# Side-chain swaps in a nanobody against Kurthia glycerophosphodiester phosphodiesterase

The target is glycerophosphodiester phosphodiesterase from Kurthia: MSKLPIYAHRGVITKAPENSMAAFQQALEEQADGLEFDVQLTKDYVAIVTHDLNLKRLTGKNYQLNEVPYNQIRKLTVGKRFLKKGTTLLTFDELLAWLIPQQIPVNIELKESFIDQFAALESLVKKCGRLQHVHISSFHEDVLRDVKRINPSLETAFIPKKAFDWTSLQAAAHIDVIHANKKRYYKAKYLNAAQQAGKKVRFYNITGQENCLKNPHQTVIGWITDYPAVVYKNSVS

The starting nanobody, numbered sequentially rather than by an antibody scheme: QLQLVESGGGLVQAGGSMRLSCAASRNIVRYYMGWHRQAPGKQRELVAKIFFTEANYADSVKGRFTISRDNTKNTVYLQMNSLKVEDTAVYYCAARGNRKTEYYWGQGTQVTVSS

The predicted pose of the binder on its target:
């Protein structure tokens, strides 16, 4: 029976604010094998653990994160629906300091604010050397190409959108792994394309109810989920 | 406490092959499992590691050594091919849980490659 590693998507977000220290701490309690989180850059190139470039959804402020300096970002509050006074957005450096003694596997998703930001990317990638098990994911192929220029041995995972041609994977030296939406891409066409290219896949939007958890296709090397405990329970035979 | 017992070491001529085994006293599915070696006068170094299906190798052994695991037997293997004199070392099995920094170590097994 195959069991695959389970990554907590932005931590355990059903009980804590997404991409928060509390969400990551809760993931350790809920049978996650690893953590997945998102990183964006401020105007002054401080790496912030958050998904959206626009801050309205989480903070109520209509700011573009990469147009605002960190000293203003640090004052913002998120997560008041979980915490009476809320919490601040984490920096990557704050999260890294906590991760180092844990050495839990991490998937770091680098967002659009990293496009063409080689110096900031180089700084982040070098800091990942403090971690024993890490891989980088992105929707942006140019970010992954730059990661490979900085550290060719660091695993890179591409997150395709509808327009992506999966037959191009065999020639894609900047892509070691695909991170794919389960409902859209867990199909013979895409699994066969990955297999023919010699690439592996992690699937996200896994809820724990999927039949593939018990007998995953041979190209699958992990799950990314909001529900690590449920996925663990239903993937163990 | 997790206990690790290595076997399969010995004397082999250069160019030969050898397979090391590491039997664990309990389920190892969620553990980082690895092989390290220590040559005389050298520091202990990582040779290969495996986490679920993801294997990694030191540059000096890539293409010659293969780490594998059999979770039904709680056993990890190191297949060593095209052995060189510089592969001579005591080989140690190591395990670490994914939430802990402490390693569990086996007693080691001697591998001697003669020219």
């Amino acid at each position: 029976m195959s069991k695959l590693p389970i990554y907590a998507h932005r931590g355990v977000i059903t009980k804590a604010p997404e991409n928060s220290m509390a969400a990551f701490q809760q993931a350790l309690e809920e049978q996650a094998d690893g953590l997945e989180f998102d990183v964006q850059l401020t105007k002054d190139y401080v790496a912030i653990v958050t998904h959206d470039l626009n801050l309205k959804r989480l903070t109520g402020k209509n700011y573009q994160l990469n147009e605002v300096p960190y000293n203003q970002i640090r004052k913002l509050t998120v997560g008041k629906r979980f915490l009476k006074k809320g919490t601040t957005l984490l920096t990557f450096d704050e999260l890294l300091a906590w991760l180092i003694p844990q050495q839990i596997p991490v998937n770091i998703e680098l967002k659009e604010s990293f496009i063409d930001q080689f110096a900031a990317l180089e700084s982040l990638v070098k800091k990942c050397g403090r971690l024993q098990h890490v891989h980088i994911s992105s929707f942006h192929e140019d970010v992954l190409r730059d990661v490979k220029r900085i550290n060719p041995s660091l695993e890179t995972a591409f997150i395709p959108k509808k327009a992506f041609d999966w037959t191009s994977l065999q020639a894609a030296a900047h892509i070691d792994v695909i991170h794919a939406n389960k409902k859209r891409y867990y199909k013979a066409k895409y699994l066969n394309a990955a297999q023919q290219a010699g690439k592996k896949v992690r699937f996200y939007n896994i809820t724990g109810q999927e039949n593939c958890l018990k007998n995953p296709h041979q190209t699958v090397i992990g799950w990314i989920t909001d529900y690590p405990a449920v996925v663990y329970k239903n993937s163990v035979s | 406490q997790l206990q690790l017992v290595e076997s399969g070491g010995g004397l082999v001529q250069a160019g030969g092959s050898m397979r090391l085994s590491c039997a664990a006293s309990r389920n190892i599915v969620r553990y980082y499992m690895g092989w390290h070696r220590q040559a005389p006068g050298k520091q202990r170094e990582l040779v290969a590691k495996i986490f679920f299906t993801e294997a990694n190798y030191a540059d000096s052994v890539k293409g010659r050594f293969t780490i594998s695991r059999d979770n039904t037997k709680n056993t990890v293997y190191l297949q060593m091919n095209s052995l060189k004199v510089e592969d001579t070392a005591v080989y140690y099995c190591a395990a670490r849980g994914n939430r802990k920094t402490e390693y569990y170590w086996g007693q080691g097994t001697q591998v001697t490659v003669s020219s």

All structures and outcomes here are computed predictions, and none has been tested at the bench.

## Round 1: glutamine in place of Glu54

Glutamine in place of the binder's Glu54, in CDR2, is predicted to bind more loosely than the starting design. The glutamate forms a salt bridge with target Arg202 and a hydrogen bond with His133, although it also sits near the like charge of Glu155.

Glutamine keeps the shape but drops the charge. The variant cannot be placed reliably on the target, so I can only infer that the salt bridge is worth more than the repulsion costs. Glu54 stays.

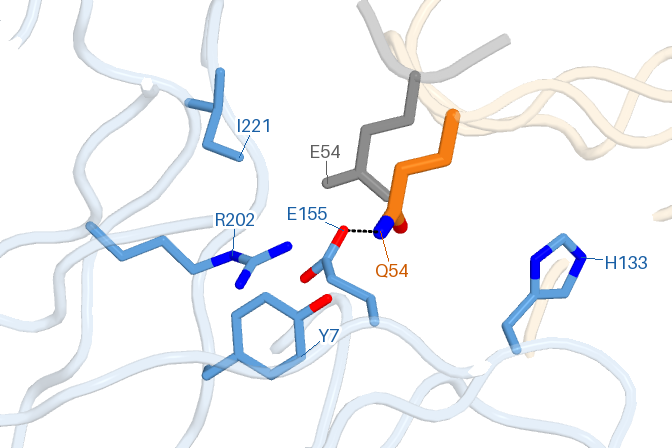
Glutamine (orange) in place of binder Glu54 (gray), with target residues including His133, Glu155 and Arg202 in blue. Here and below, any dashes link polar atoms that lie close in one sampled model; a bond that most other predictions lack is treated as absent in the text.

## Round 2: leucine in place of Asn98

The variant with leucine in place of Asn98, in CDR3, is modelled as having lower affinity. The asparagine hydrogen-bonds to the backbone of target Asp33, which a leucine side chain cannot do. That bond may matter in the starting design, though there is no dependable structure of the variant to check. The swap is dropped.

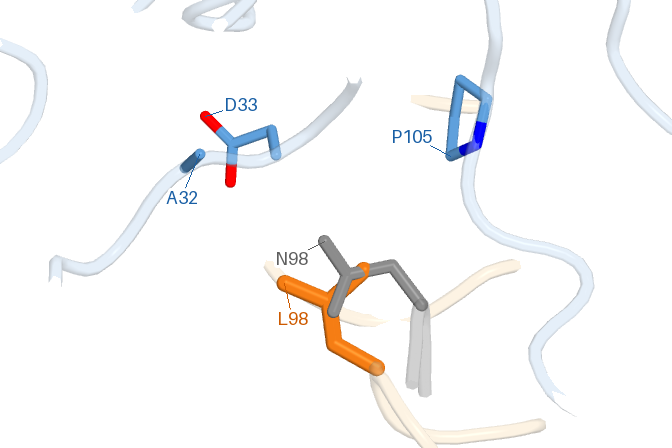
Leucine in place of binder Asn98, beside target Ala32, Asp33 and Pro105.

## Round 3: arginine in place of Thr101

My read on arginine in place of Thr101, also in CDR3, is a predicted loss in affinity. The compact threonine rests against target Pro101 and Gln103. A long, charged side chain may fit poorly there, but its position is too uncertain to say. The starting design stands.

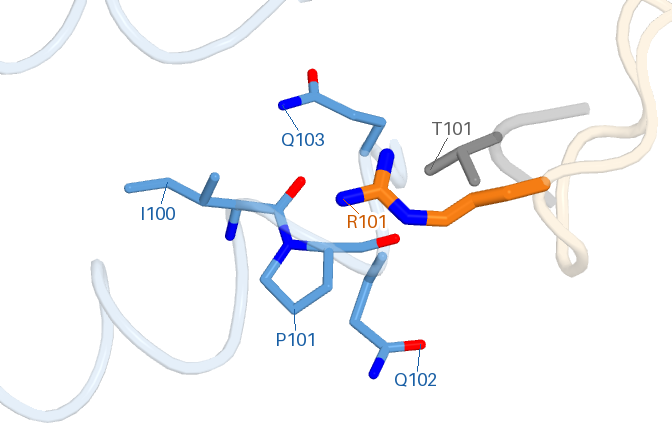
Arginine in place of binder Thr101, laid onto the earlier design's pose near target Pro101, Gln102 and Gln103.

## Round 4: phenylalanine in place of Tyr32, valine in place of Thr53

With phenylalanine in place of Tyr32 in CDR1 and valine in place of Thr53 in CDR2, predicted binding is improved. The ring at 32 lies against target Pro105 and His133 with or without its hydroxyl. Thr53 only grazes target Ile221, whereas valine, with a methyl where the hydroxyl was, packs against both Leu4 and Ile221. Next door, binder Glu54 gains contact with Ile221 and loses its hydrogen bond to His133.

Less polar side chains plausibly suit these greasy surfaces, but neither swap can be credited alone. Both are carried forward.

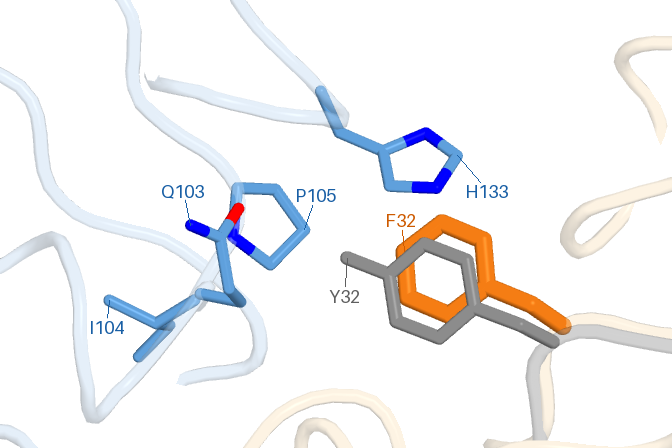
Phenylalanine in place of binder Tyr32, with target Gln103, Ile104, Pro105 and His133.

## Round 5: tryptophan in place of Phe51

With tryptophan in place of Phe51, in CDR2, the binder is expected to gain affinity over the best design so far. In that design the phenylalanine contacts only target Pro105. The larger indole keeps that contact and reaches Pro5, Tyr7, Asp33 and His133 as well.

This is a single swap, so the gain belongs to it, probably because the indole covers surface that the smaller ring leaves open. Trp51 is kept.

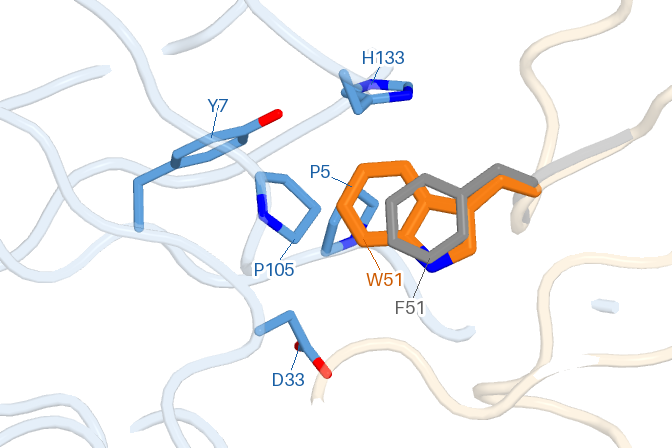
Tryptophan in place of binder Phe51, among target Pro5, Tyr7, Asp33, Pro105 and His133.

## Round 6: tyrosine in place of Phe52, serine in place of Lys100

If tyrosine goes in place of Phe52 in CDR2 and serine in place of Lys100 in CDR3, the computed verdict is better binding. Tyrosine preserves the ring's packing against target Lys3, Leu4, Pro5 and Asp33, and adds a hydrogen bond to Asp33. Lys100 hardly meets target Gln102, while Ser100 makes a backbone-to-backbone hydrogen bond with it, perhaps because a small side chain lets the loop settle closer.

Elsewhere, binder Asn98 picks up target Pro105, while binder Val29 and Arg30 lose their packing against Lys3 and Tyr232, respectively. Either swap could account for the gain, and both go forward.

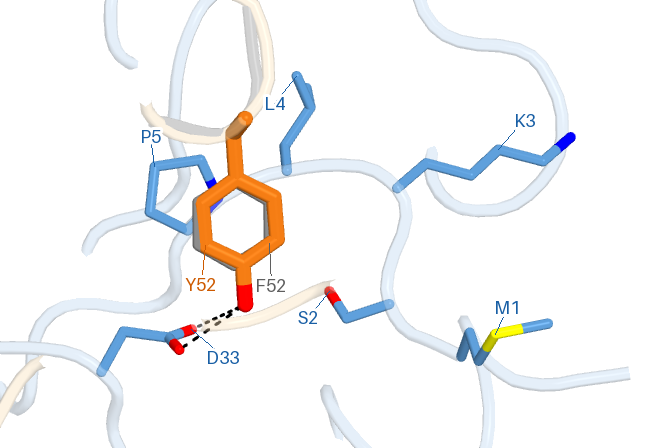
Tyrosine in place of binder Phe52, with target Lys3, Leu4, Pro5 and Asp33.

## Round 7: lysine in place of Arg30, glycine in place of Tyr52, glutamine in place of Arg96

Lysine in place of Arg30, glycine in place of Tyr52 and glutamine in place of Arg96, one in each CDR, are predicted to make binding far looser than in the best design so far. Arg30 forms a salt bridge with target Asp33 and hydrogen-bonds to both the side chain and backbone of Gln31. Tyr52 covers the target's Lys3 to Pro5 stretch and bonds to Asp33, and Arg96 packs and hydrogen-bonds with target Gln132.

No trustworthy arrangement emerges for the variant. Lysine lacks arginine's spread of donors, glycine removes the ring, and glutamine is shorter and neutral, so any of them could contribute. None is kept.

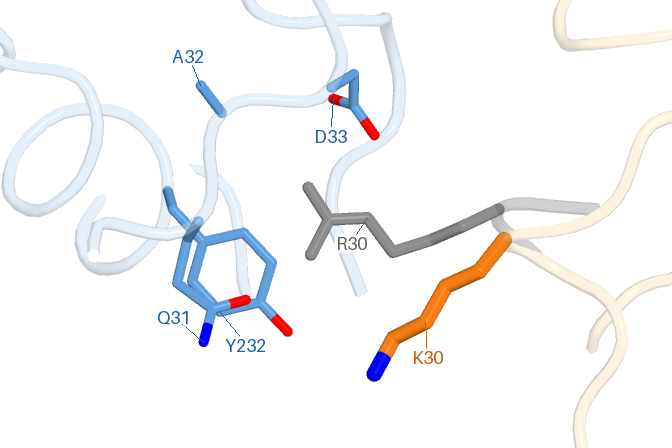
Lysine in place of binder Arg30, laid onto the earlier design's pose near target Gln31, Asp33 and Tyr232.

## Round 8: leucine in place of Asn98

Leucine in place of Asn98, now made in the round 6 design, is modelled as leaving affinity about the same. It gives up the hydrogen bond to the backbone of target Asp33 but packs against that residue and keeps contact with Pro105. Binder Arg99 gains packing against target Ile104 and loses a hydrogen bond to the backbone of Ala32.

The same swap costs predicted affinity in round 2, so whether packing can repay the lost bond seems to depend on the surrounding interface. Asn98 stays.

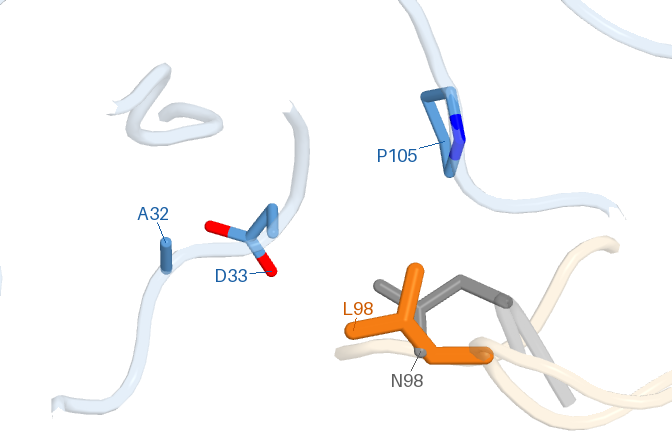
Leucine in place of binder Asn98, with target Ala32, Asp33 and Pro105.

## Round 9: aspartate in place of Tyr31, phenylalanine in place of Tyr52, proline in place of Gly97

I read aspartate in place of Tyr31, phenylalanine in place of Tyr52 and proline in place of Gly97 as a predicted gain in affinity. Positions 31 in CDR1 and 97 in CDR3 make no consistent target contact before or after. Phe52 keeps the ring's packing but loses the hydrogen bond to target Asp33. Binder Arg30 regains target Tyr232, Arg99 trades its bond to the Ala32 backbone for packing against Ile104, and Asn98 comes off Pro105.

These contacts do not really explain the gain. Proline may stiffen CDR3 in a useful shape, but that is conjecture. All three swaps are carried forward.

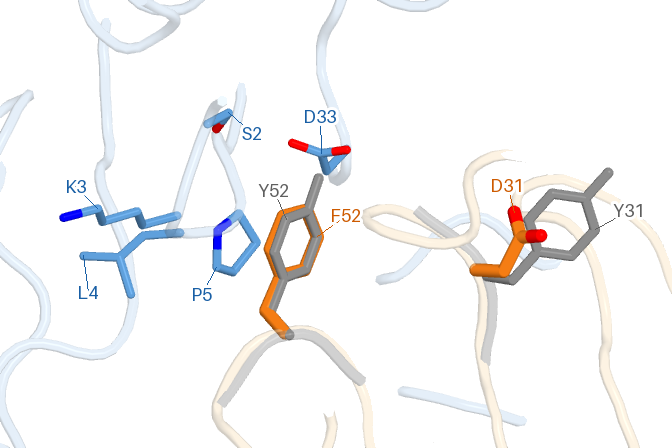
Phenylalanine in place of binder Tyr52 and aspartate in place of Tyr31, with target Lys3, Leu4, Pro5 and Asp33.

## Round 10: asparagine in place of Trp51

With asparagine in place of Trp51, predicted binding is severely impaired. The indole spans target Pro5, Tyr7, Asp33, Pro105 and His133, and without it the binder finds no convincing placement. A small polar amide presumably cannot cover that patch, which agrees with tryptophan's advantage over phenylalanine. Trp51 remains.

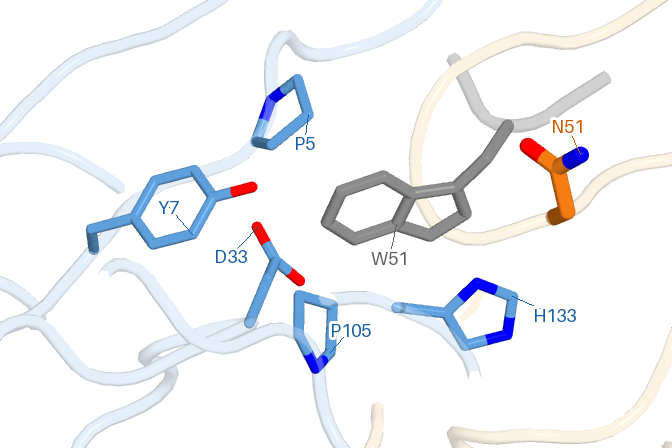
Asparagine in place of binder Trp51, among target Pro5, Tyr7, Asp33, Pro105 and His133.

## Round 11: valine in place of Phe32, aspartate in place of Glu54

With valine in place of Phe32 and aspartate in place of Glu54, the binder is expected to lose much affinity relative to the best design so far. Valine loses target Pro105 and only brushes His133. Aspartate, a methylene shorter than glutamate, loses the salt bridge to target Arg202 and the packing against Ile221, yet stays near Glu155. Binder Arg30 also lets go of target Tyr232, and Trp51 of Asp33.

Both new side chains look too short for their partners, though their effects cannot be separated. Neither is kept.

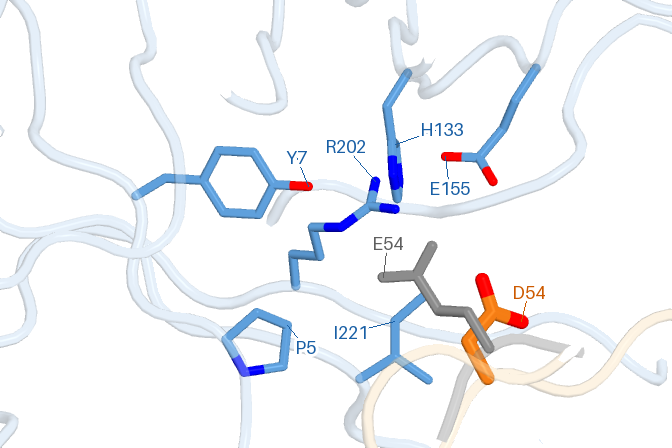
Aspartate in place of binder Glu54, near target Glu155, Arg202 and Ile221.

## Round 12: glycine in place of Glu54, leucine in place of Arg99

If glycine goes in place of Glu54 and leucine in place of Arg99, the computed verdict is much weaker binding. Glycine has nothing to offer target Arg202 or Ile221. Arg99, in CDR3, packs against target Leu28 and Ile104 and hydrogen-bonds to the Leu28 backbone, and leucine has neither its reach nor its side-chain donors. The variant's binding geometry is unresolved, so these losses are inferred. Both swaps are dropped.

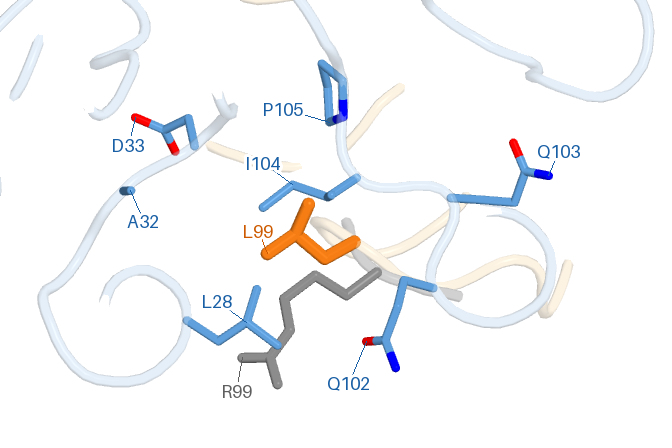
Leucine in place of binder Arg99, laid onto the earlier design's pose near target Leu28, Ala32 and Ile104.

## Round 13: leucine in place of Glu54, threonine in place of Arg96

Leucine in place of Glu54 with threonine in place of Arg96 is predicted to bind more loosely than the best design so far. Leucine still packs against target Ile221 and avoids the repulsion from Glu155, but cannot pair with Arg202. Threonine loses arginine's hold on target Gln132, and binder Trp51 slips off His133. The lost polar contacts probably outweigh any relief from repulsion, and the pair is set aside.

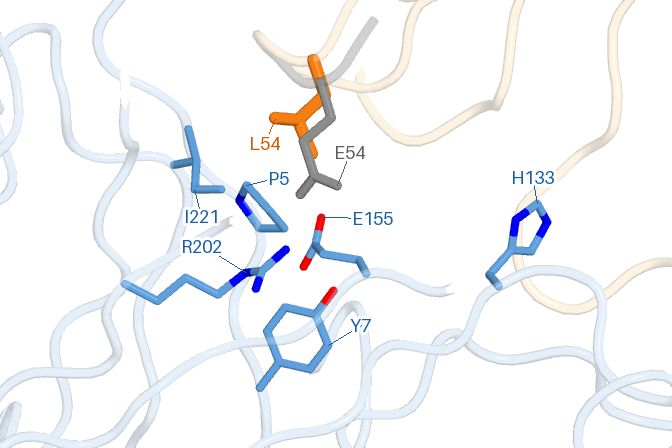
Leucine in place of binder Glu54, near target His133, Glu155, Arg202 and Ile221.

## Round 14: valine in place of Asn27, tyrosine in place of Phe32

The variant with valine in place of Asn27 and tyrosine in place of Phe32, both in CDR1, is modelled as having far lower affinity. Position 27 only skims target Met1 either way. Tyr32 still lies against target His133 and adds a hydrogen bond to it, but loses Pro105, while binder Arg30 loses Tyr232.

The hydroxyl may draw the ring off the proline. However, tyrosine does reach Pro105 in the starting design, so any such effect depends on context, and Val27 may share the blame. Neither swap is kept.

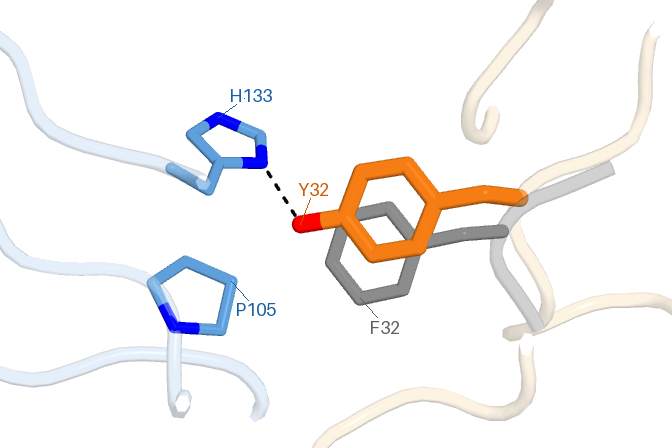
Tyrosine in place of binder Phe32, with target Pro105 and His133.

## The final design and what this target wants

The best design overall comes from round 9 and is predicted to bind far better than the start. It differs by Asp31, Phe32, Trp51, Val53, Pro97 and Ser100.

Its sequence: QLQLVESGGGLVQAGGSMRLSCAASRNIVRDFMGWHRQAPGKQRELVAKIWFVEANYADSVKGRFTISRDNTKNTVYLQMNSLKVEDTAVYYCAARPNRSTEYYWGQGTQVTVSS

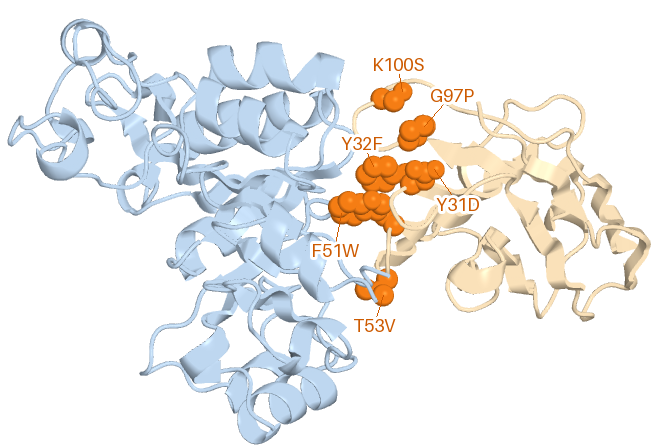
The whole final complex, with the target pale blue, the binder pale orange and side chains that differ from the start as orange spheres.

The predictions favor a nonpolar, largely aromatic centre on the binder. The clearest case is tryptophan at 51, spread over target Pro5, Tyr7, Pro105 and His133. Around it sit phenylalanine at 32 against Pro105 and His133, an aromatic ring at 52 along Lys3 to Pro5, and valine at 53 against Leu4 and Ile221.

Around that centre they favor long, charged side chains: glutamate at 54 for target Arg202, and arginines at 30, 96 and 99 for target Asp33, Gln132 and the Leu28 backbone, respectively. The arginines are only ever replaced alongside other swaps, so their individual worth is less certain. Compact polar residues suit binder positions 98, 100 and 101, although leucine at 98 is tolerated in one background.

The predictions argue against shrinking the aromatics, shortening or neutralizing Glu54, and putting arginine at 101. They also suggest judging any added hydrogen bond by the packing that survives around it.